# Designing a minibinder against Sphingobium FtsK

The target is the DNA translocase FtsK from Sphingobium.

Target sequence: MYEGHDGRPEPSRPAPAPTADDAERFTAALSLVVDHQNASTSWLQRQMRIGYNSAQRLIEELERKGVVGPPNHIGKRDVLISAGGQPAIAIATA

Starting binder: SERERRIRRIMAILAIAADYYGPSPVAARIAAREVRRLLRRRPMSFERGVEVVIRVNRALADAGPEADNPERARRVVQRVIREVEREQ

The predicted pose of the binder on its target:
């Protein structure tokens, strides 16, 4: 478990080498998005108590990995990974 | 089946999270095999499966370049799986 201070807005922070902590943060974001079927950056920011730029980077990584779609005409993103077996039909199989 | 879909979902999360860590495809393949075997013999909730994913990926990251060795990666993953099973 990492210190809870990362969840707070902190504009100035040392840039450490990639860590298990970064991977845990990504995995937590991934599971939240899939479990809740919500790809909103601001929602994710609130759930994880992290800065907006950090949440935006996580959402962009999720897009790169095929977890969420690109923003559509109105700025919303689809979640491409099934949460309970239903959304996979609309995304993965079509 | 519903169980197969849950396993597939957990496995997708493992693969995506491992890919985020970078270039250890050997470790990713070992983790996928061992975690899938666990999930098949021990059905568990999505949340527990995600916990397993987090622990496995953290342990592989901590091992660093040693995880490029298949025997080492397997040992790391199996140790984590045994710890998880003991805590249940």
């Amino acid at each position: 478990m990492y210190e809870g201070h990362d969840g707070r807005p902190e504009p100035s922070r040392p840039a450490p080498a990639p860590t298990a902590d970064d991977a845990e943060r990504f995995t937590a974001a991934l599971s939240l998005v899939v479990d809740h079927q919500n790809a909103s950056t601001s929602w994710l920011q609130r759930q994880m108590r992290i800065g907006y730029n950090s949440a935006q980077r996580l959402i962009e990584e999720l897009e790169r990995k095929g977890v969420v779609g690109p923003p559509n005409h109105i700025g919303k993103r689809d979640v491409l990974i099934s949460a309970g077996g239903q959304p996979a039909i609309a995304i993965a199989t079509a | 089946s519903e169980r197969e879909r849950r396993i597939r979902r957990i496995m997708a999360i493992l693969a995506i999270a491992a890919d985020y860590y970078g270039p250890s495809p050997v470790a990713a393949r070992i983790a996928a095999r061992e975690v899938r075997r666990l999930l098949r013999r021990r059905p568990m909730s999505f949340e527990r499966g995600v916990e397993v994913v987090i622990r496995v990926n953290r342990a592989l990251a901590d091992a660093g370049p040693e995880a490029d060795n298949p025997e080492r990666a397997r040992r790391v993953v199996q140790r984590v799986i045994r710890e998880v099973e003991r805590e249940q």

All complexes described here are computer models, and every binding outcome is a prediction drawn from them rather than a measurement.

## 1. I13->D

I13, in the binder's first helix, rests against target L30. With aspartate in its place, predicted binding is sharply reduced. The model finds no reliable way to dock this design, probably because a carboxylate pressed against leucine gives up water and gains no polar partner. The starting binder remains the incumbent.

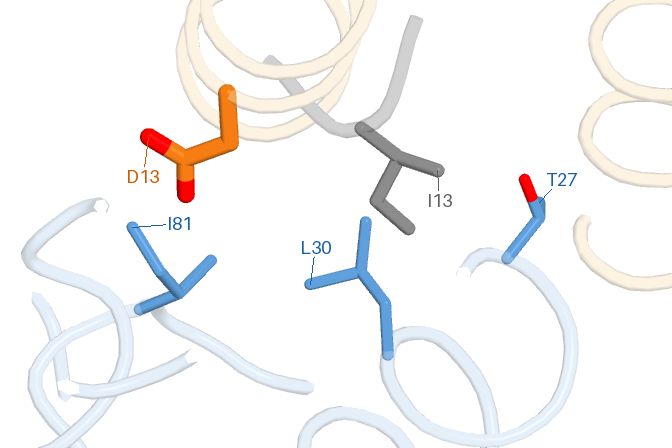
I13->D overlaid on the earlier pose near target T27, L30 and I81, with the old side chain gray, the new one orange and target residues blue. Dashes in these pictures mark polar contacts in a single prediction; the description keeps to bonds found in a majority of the models.

## 2. Y21->W

Further along helix 1, binder Y21 lies against target A20 and A23. Tryptophan here is favored by the calculation, and this design becomes the incumbent. W21 contacts only A23, so the contacts do not explain the gain. A less polar ring may simply suit this alanine-rich surface.

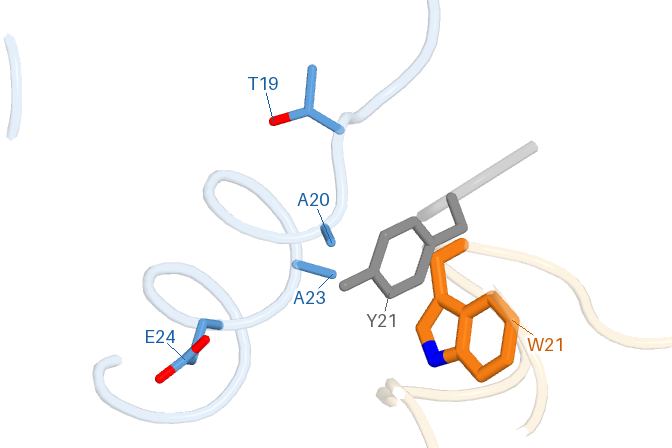
Y21->W with target T19, A20, A23 and E24.

## 3. Y20->G

Binder Y20 spreads across target P18, A23, F26, E61 and K65. The glycine design is expected to be a much weaker binder and is discarded. It has no dependable pose. Removing the side chain probably leaves A23 and F26 uncovered, and glycine also tends to destabilize helices.

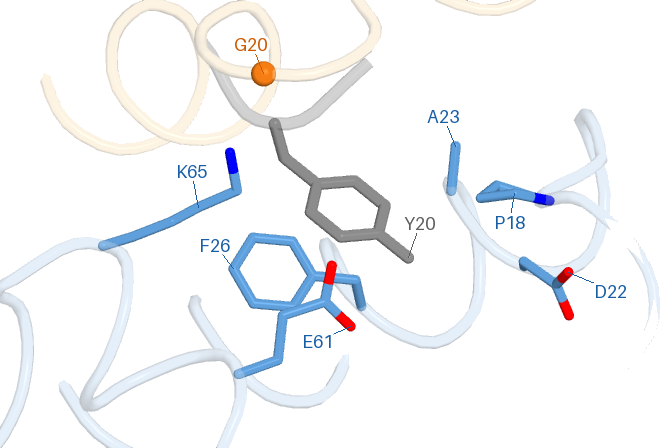
Y20->G with target P18, D22, A23, F26, E61 and K65.

## 4. A12->H

Binder A12, on helix 1, only grazes G85 in a target loop. The predicted effect of histidine is negative, so alanine stays. H12 reaches target I81 and Q86, and binder A61 picks up target A20. Added contacts need not help: a bulky, polar ring may fit poorly so close to the loop.

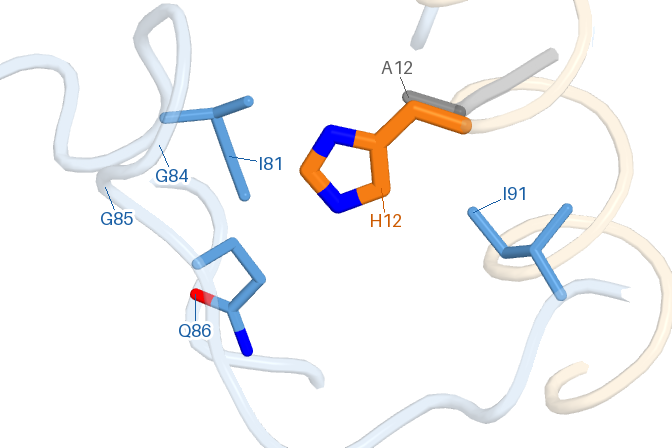
A12->H with target I81, G84, G85, Q86 and I91.

## 5. I13->V

In the incumbent, binder I13 touches target L30 and S31. Valine greatly improves predicted binding and is carried forward. V13 keeps the L30 contact, while binder R9 now also meets target G84. Valine is just as branched near the backbone but one carbon smaller, which may let helix 1 settle more comfortably while keeping a nonpolar partner for L30.

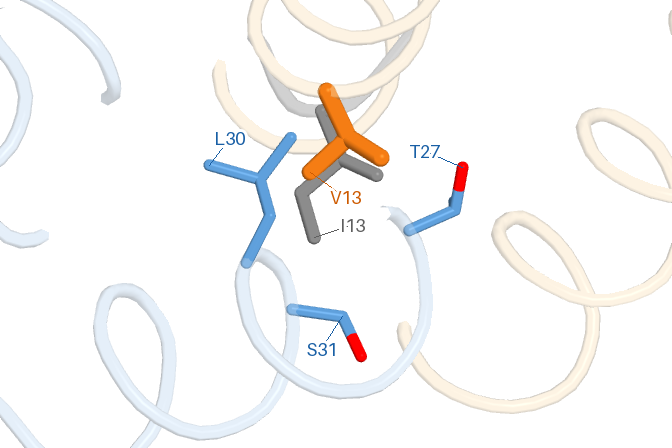
I13->V with target T27, L30 and S31.

## 6. I54->R

I54, on binder helix 3, sits against target E24 and T27. Arginine is strongly disfavored by the calculation, and the incumbent stands. R54 does form a salt bridge with E24 and still touches T27, and binder W21 reaches target P18. However, binder R9 loses its hydrogen bond to the target A83 backbone. The new charge pair apparently cannot make up for losing compact nonpolar packing and disturbing the fit elsewhere.

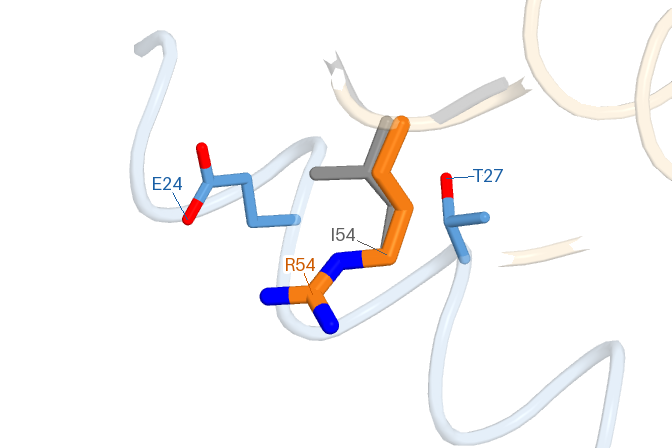
I54->R with target E24 and T27.

## 7. R9->N and R58->L

Binder R9, on helix 1, pairs with target D35, hydrogen-bonds to the A83 backbone and lies along A83 and G84. Binder R58, on helix 3, forms salt bridges with target D21 and E24. With both replaced, predicted binding falls steeply, and neither substitution is kept.

N9 retains only the backbone hydrogen bond, and L58 just brushes E24. Binder W21 gains contacts with target A20, E24 and T27, while binder D19 loses a backbone hydrogen bond with target K65. The missing salt bridges are a likely cause, although the two substitutions cannot be judged separately here.

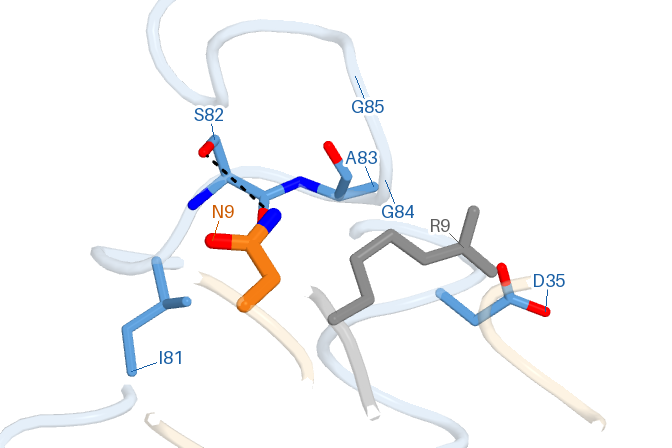
R9->N with target D35, I81, S82, A83, G84 and G85.

## 8. R58->F

This design changes only binder R58, the partner of target D21 and E24. It is expected to be a far weaker binder, so arginine is retained. No convincing complex emerges. Phenylalanine, like leucine, offers nothing to carboxylates, which suggests that this acidic patch needs a positive charge opposite it.

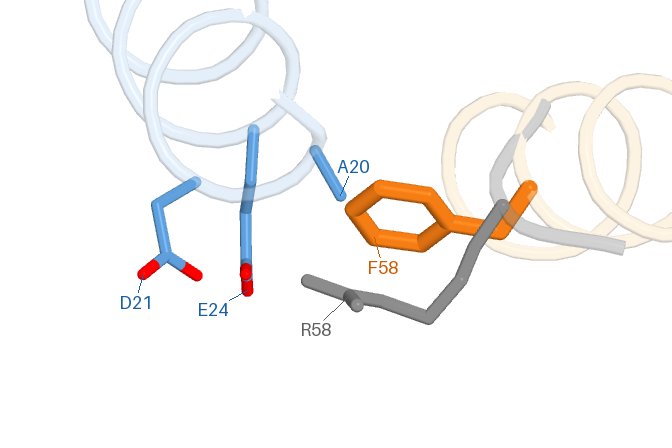
R58->F with target A20, D21 and E24.

## 9. I16->L

Binder I16, on helix 1, nestles among target F26, L30, V67 and I81. The calculation heavily disfavors leucine, leaving the incumbent in place. Of that hydrophobic cluster, L16 touches only L30. Binder A17 gains target F26 and binder W21 gains target A20 and E24, but the backbone hydrogen bond between binder D19 and target K65 disappears. Leucine and isoleucine are isomers, so the pocket appears to select for where the side chain branches.

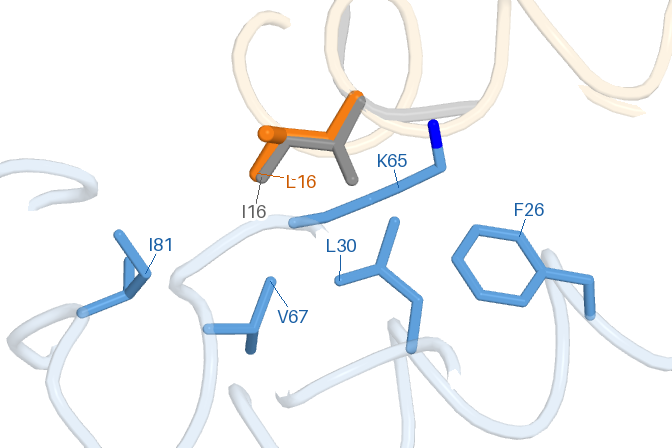
I16->L with target F26, L30, K65, V67 and I81.

## 10. F46->V

F46, on binder helix 3, covers target S31 and D35. Valine has a large negative predicted effect and is dropped. V46 makes no lasting contact with the target, probably because it is too short. Binder W21 again picks up target A20, E24 and T27, while the binder's R9 contact with target G84 and its D19 backbone hydrogen bond with target K65 are lost.

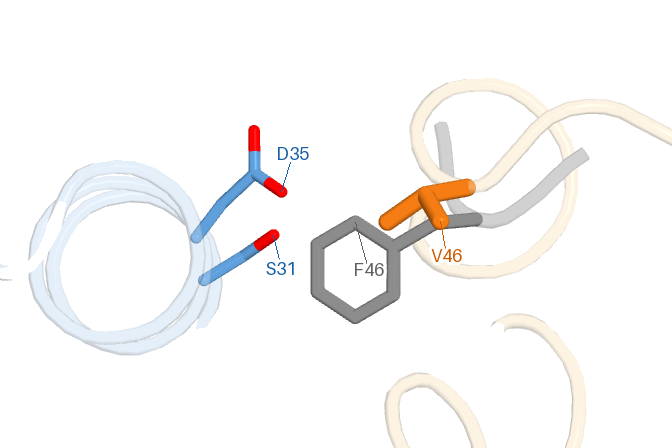
F46->V with target S31 and D35.

## 11. Y20->V and N57->L

Binder Y20 now touches target P18, D22, A23, F26, E61 and K65, whereas binder N57, on helix 3, has no stable target contact. Predicted binding is improved, and both substitutions enter the incumbent.

V20 keeps only A23 and F26, and L57 still makes no stable contact. Binder W21 adds target A20 and E24 and a hydrogen bond to T27, while the R9 link to target G84 and the D19 backbone bond to target K65 vanish. The same shifts accompany F46->V, so they cannot alone explain the gain. Unlike glycine, valine may preserve the essential nonpolar packing at position 20, and leucine may stabilize helix 3, but neither can be credited individually.

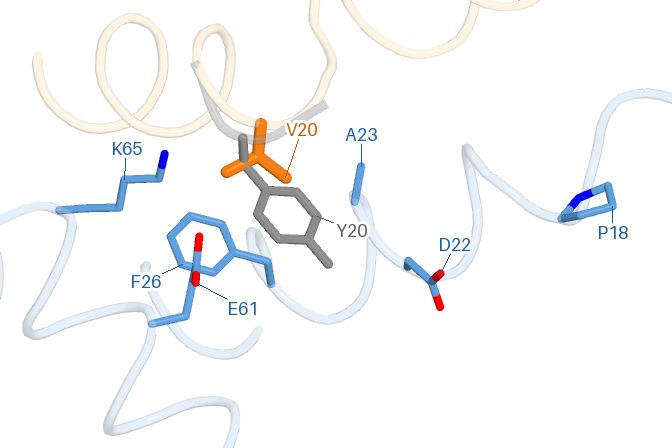
Y20->V with target P18, D22, A23, F26, E61 and K65.

## 12. V13->F

Binder V13 sits against target L30. Phenylalanine is expected to make a much weaker binder, so valine stays. The model cannot place this design with confidence. Given the earlier gain from trimming isoleucine, the ring is probably too large for the space.

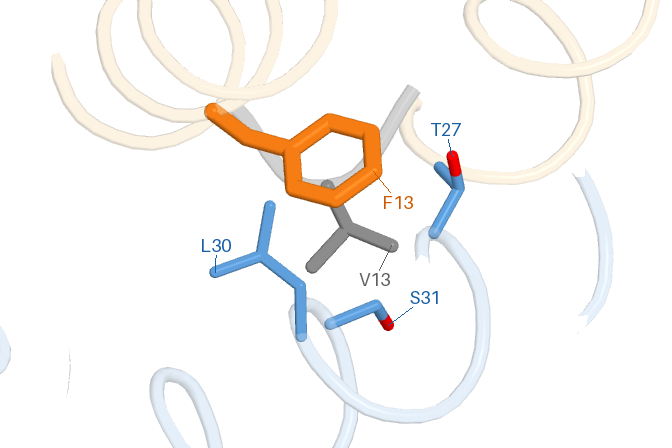
V13->F with target T27, L30 and S31.

## 13. W21->F

Binder W21 lies over target A20, A23 and E24 and hydrogen-bonds to T27. With phenylalanine, predicted binding is essentially unchanged, and the incumbent keeps tryptophan. F21 covers the same surface without the hydrogen bond, and binder R5 and R9 gain contact with target G84. Aromatic packing seems to matter more here than the bond to T27.

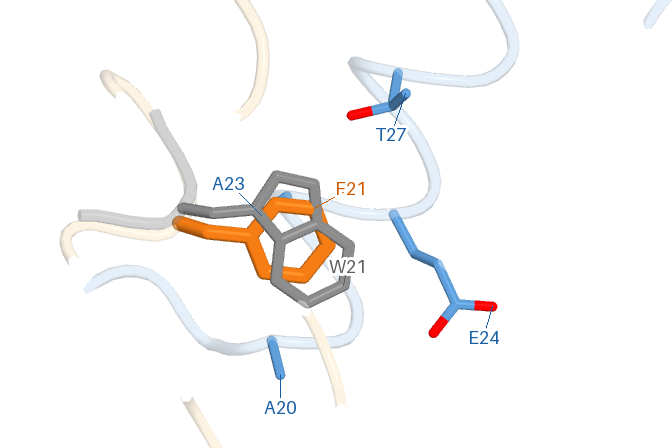
W21->F with target A20, A23, E24 and T27.

## 14. F46->Y

Binder F46 currently touches target S31, V34 and D35. The predicted effect of tyrosine is positive, making this design the new incumbent. Y46 gives up V34 but still covers S31 and D35, and it adds a hydrogen bond to the S31 backbone. The ring likely supplies the reach that valine lacks, with the hydroxyl adding a polar anchor.

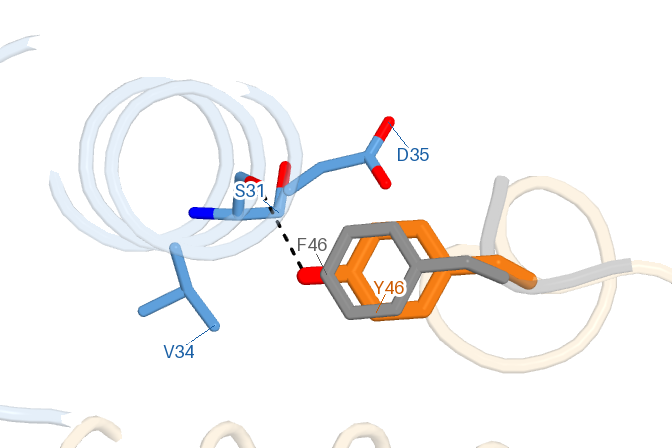
F46->Y with target S31, V34 and D35.

## 15. A17->L and W21->P

On helix 1, binder A17 faces target T27, and binder W21 covers target A20, A23 and E24 while hydrogen-bonding to T27. Together the substitutions are strongly disfavored by the calculation, and both are set aside. No trustworthy pose is found. Leucine may crowd T27, while proline removes the aromatic surface and may distort the helix. Either could be responsible.

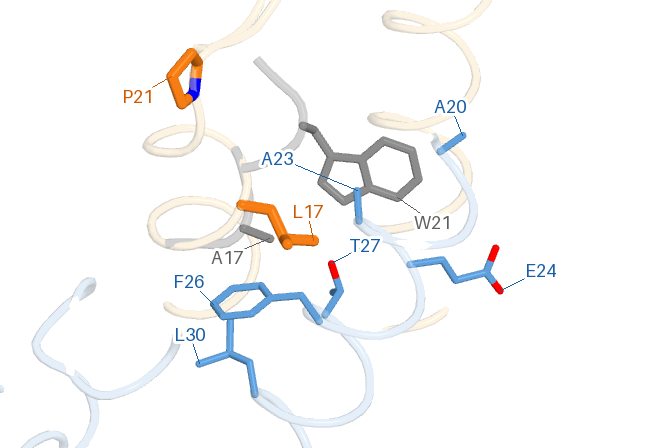
A17->L and W21->P overlaid on the earlier pose, with target A20, A23, E24, F26, T27 and L30.

## 16. A12->G and V13->L

Binder A12 touches target G85, and neighboring V13 touches target L30 and S31. Predicted binding is greatly reduced, so the incumbent holds. G12 loses contact with the target, while L13 keeps both of valine's partners. Binder R9 also lets go of target V34, and binder I16 of target I81. The larger leucine may push helix 1 outward, or glycine may loosen it, but this design cannot distinguish the two.

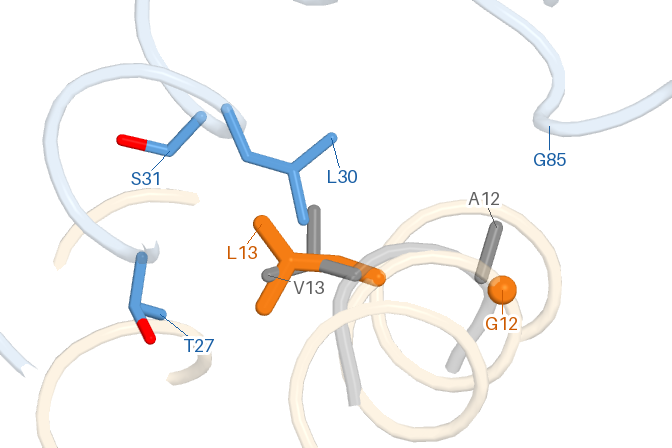
A12->G and V13->L with target T27, L30, S31 and G85.

## 17. R5->M

Binder R5, near the start of helix 1, has only a glancing contact with target G84. The calculation has no real preference between arginine and methionine, and R5 is retained. M5 lies against target A83 and G84, but packing at this edge of the interface appears to add little.

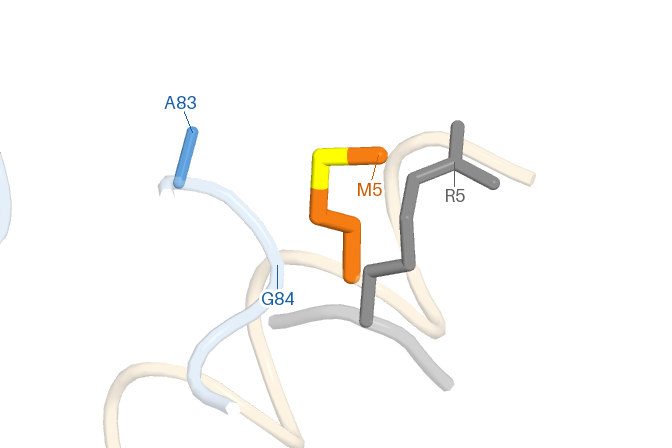
R5->M with target A83 and G84.

## The resulting binder

The best design overall is design 14, which carries I13->V, Y20->V, Y21->W, F46->Y and N57->L. It is expected to be a much stronger binder than the starting sequence, and its interface is modeled with confidence.

Final binder: SERERRIRRIMAVLAIAADVWGPSPVAARIAAREVRRLLRRRPMSYERGVEVVIRVLRALADAGPEADNPERARRVVQRVIREVEREQ

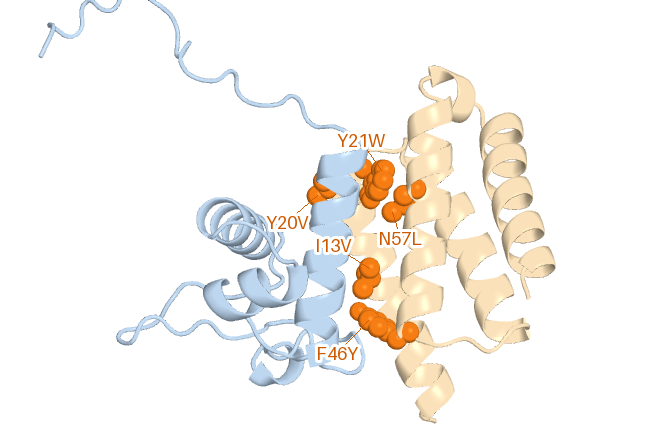
The whole final complex, with the target pale blue, the binder pale orange and the side chains that differ from the start as orange spheres.

## What this target wants from a binder

The predictions favor closely fitted nonpolar side chains along binder helix 1. Position 13 does best with a small valine against target L30, and position 16 with isoleucine among target F26, L30, V67 and I81. Position 20 appears to need a side chain covering target A23 and F26, with valine sufficient when L57 is also present. Position 21 suits tryptophan or phenylalanine over target A20, A23 and E24. Alanine remains the best option seen at positions 12 and 17, though 17 is changed only as part of a pair.

On binder helix 3, the predictions favor tyrosine at 46 against target S31 and D35, isoleucine at 54 against target E24 and T27, and arginine at 58 opposite target D21 and E24. The final model also relies on helix 1 for polar links, from binder R9 to the target A83 backbone and from binder D19 to target K65, though neither is tested alone.

The calculation disfavors charge or bulk at binder position 13, histidine at 12, leucine at 16, glycine at 20, a short side chain at 46, arginine at 54 and a nonpolar replacement at 58. Across these designs, a side chain that fits its site is a better guide to predicted binding than one that merely adds contacts.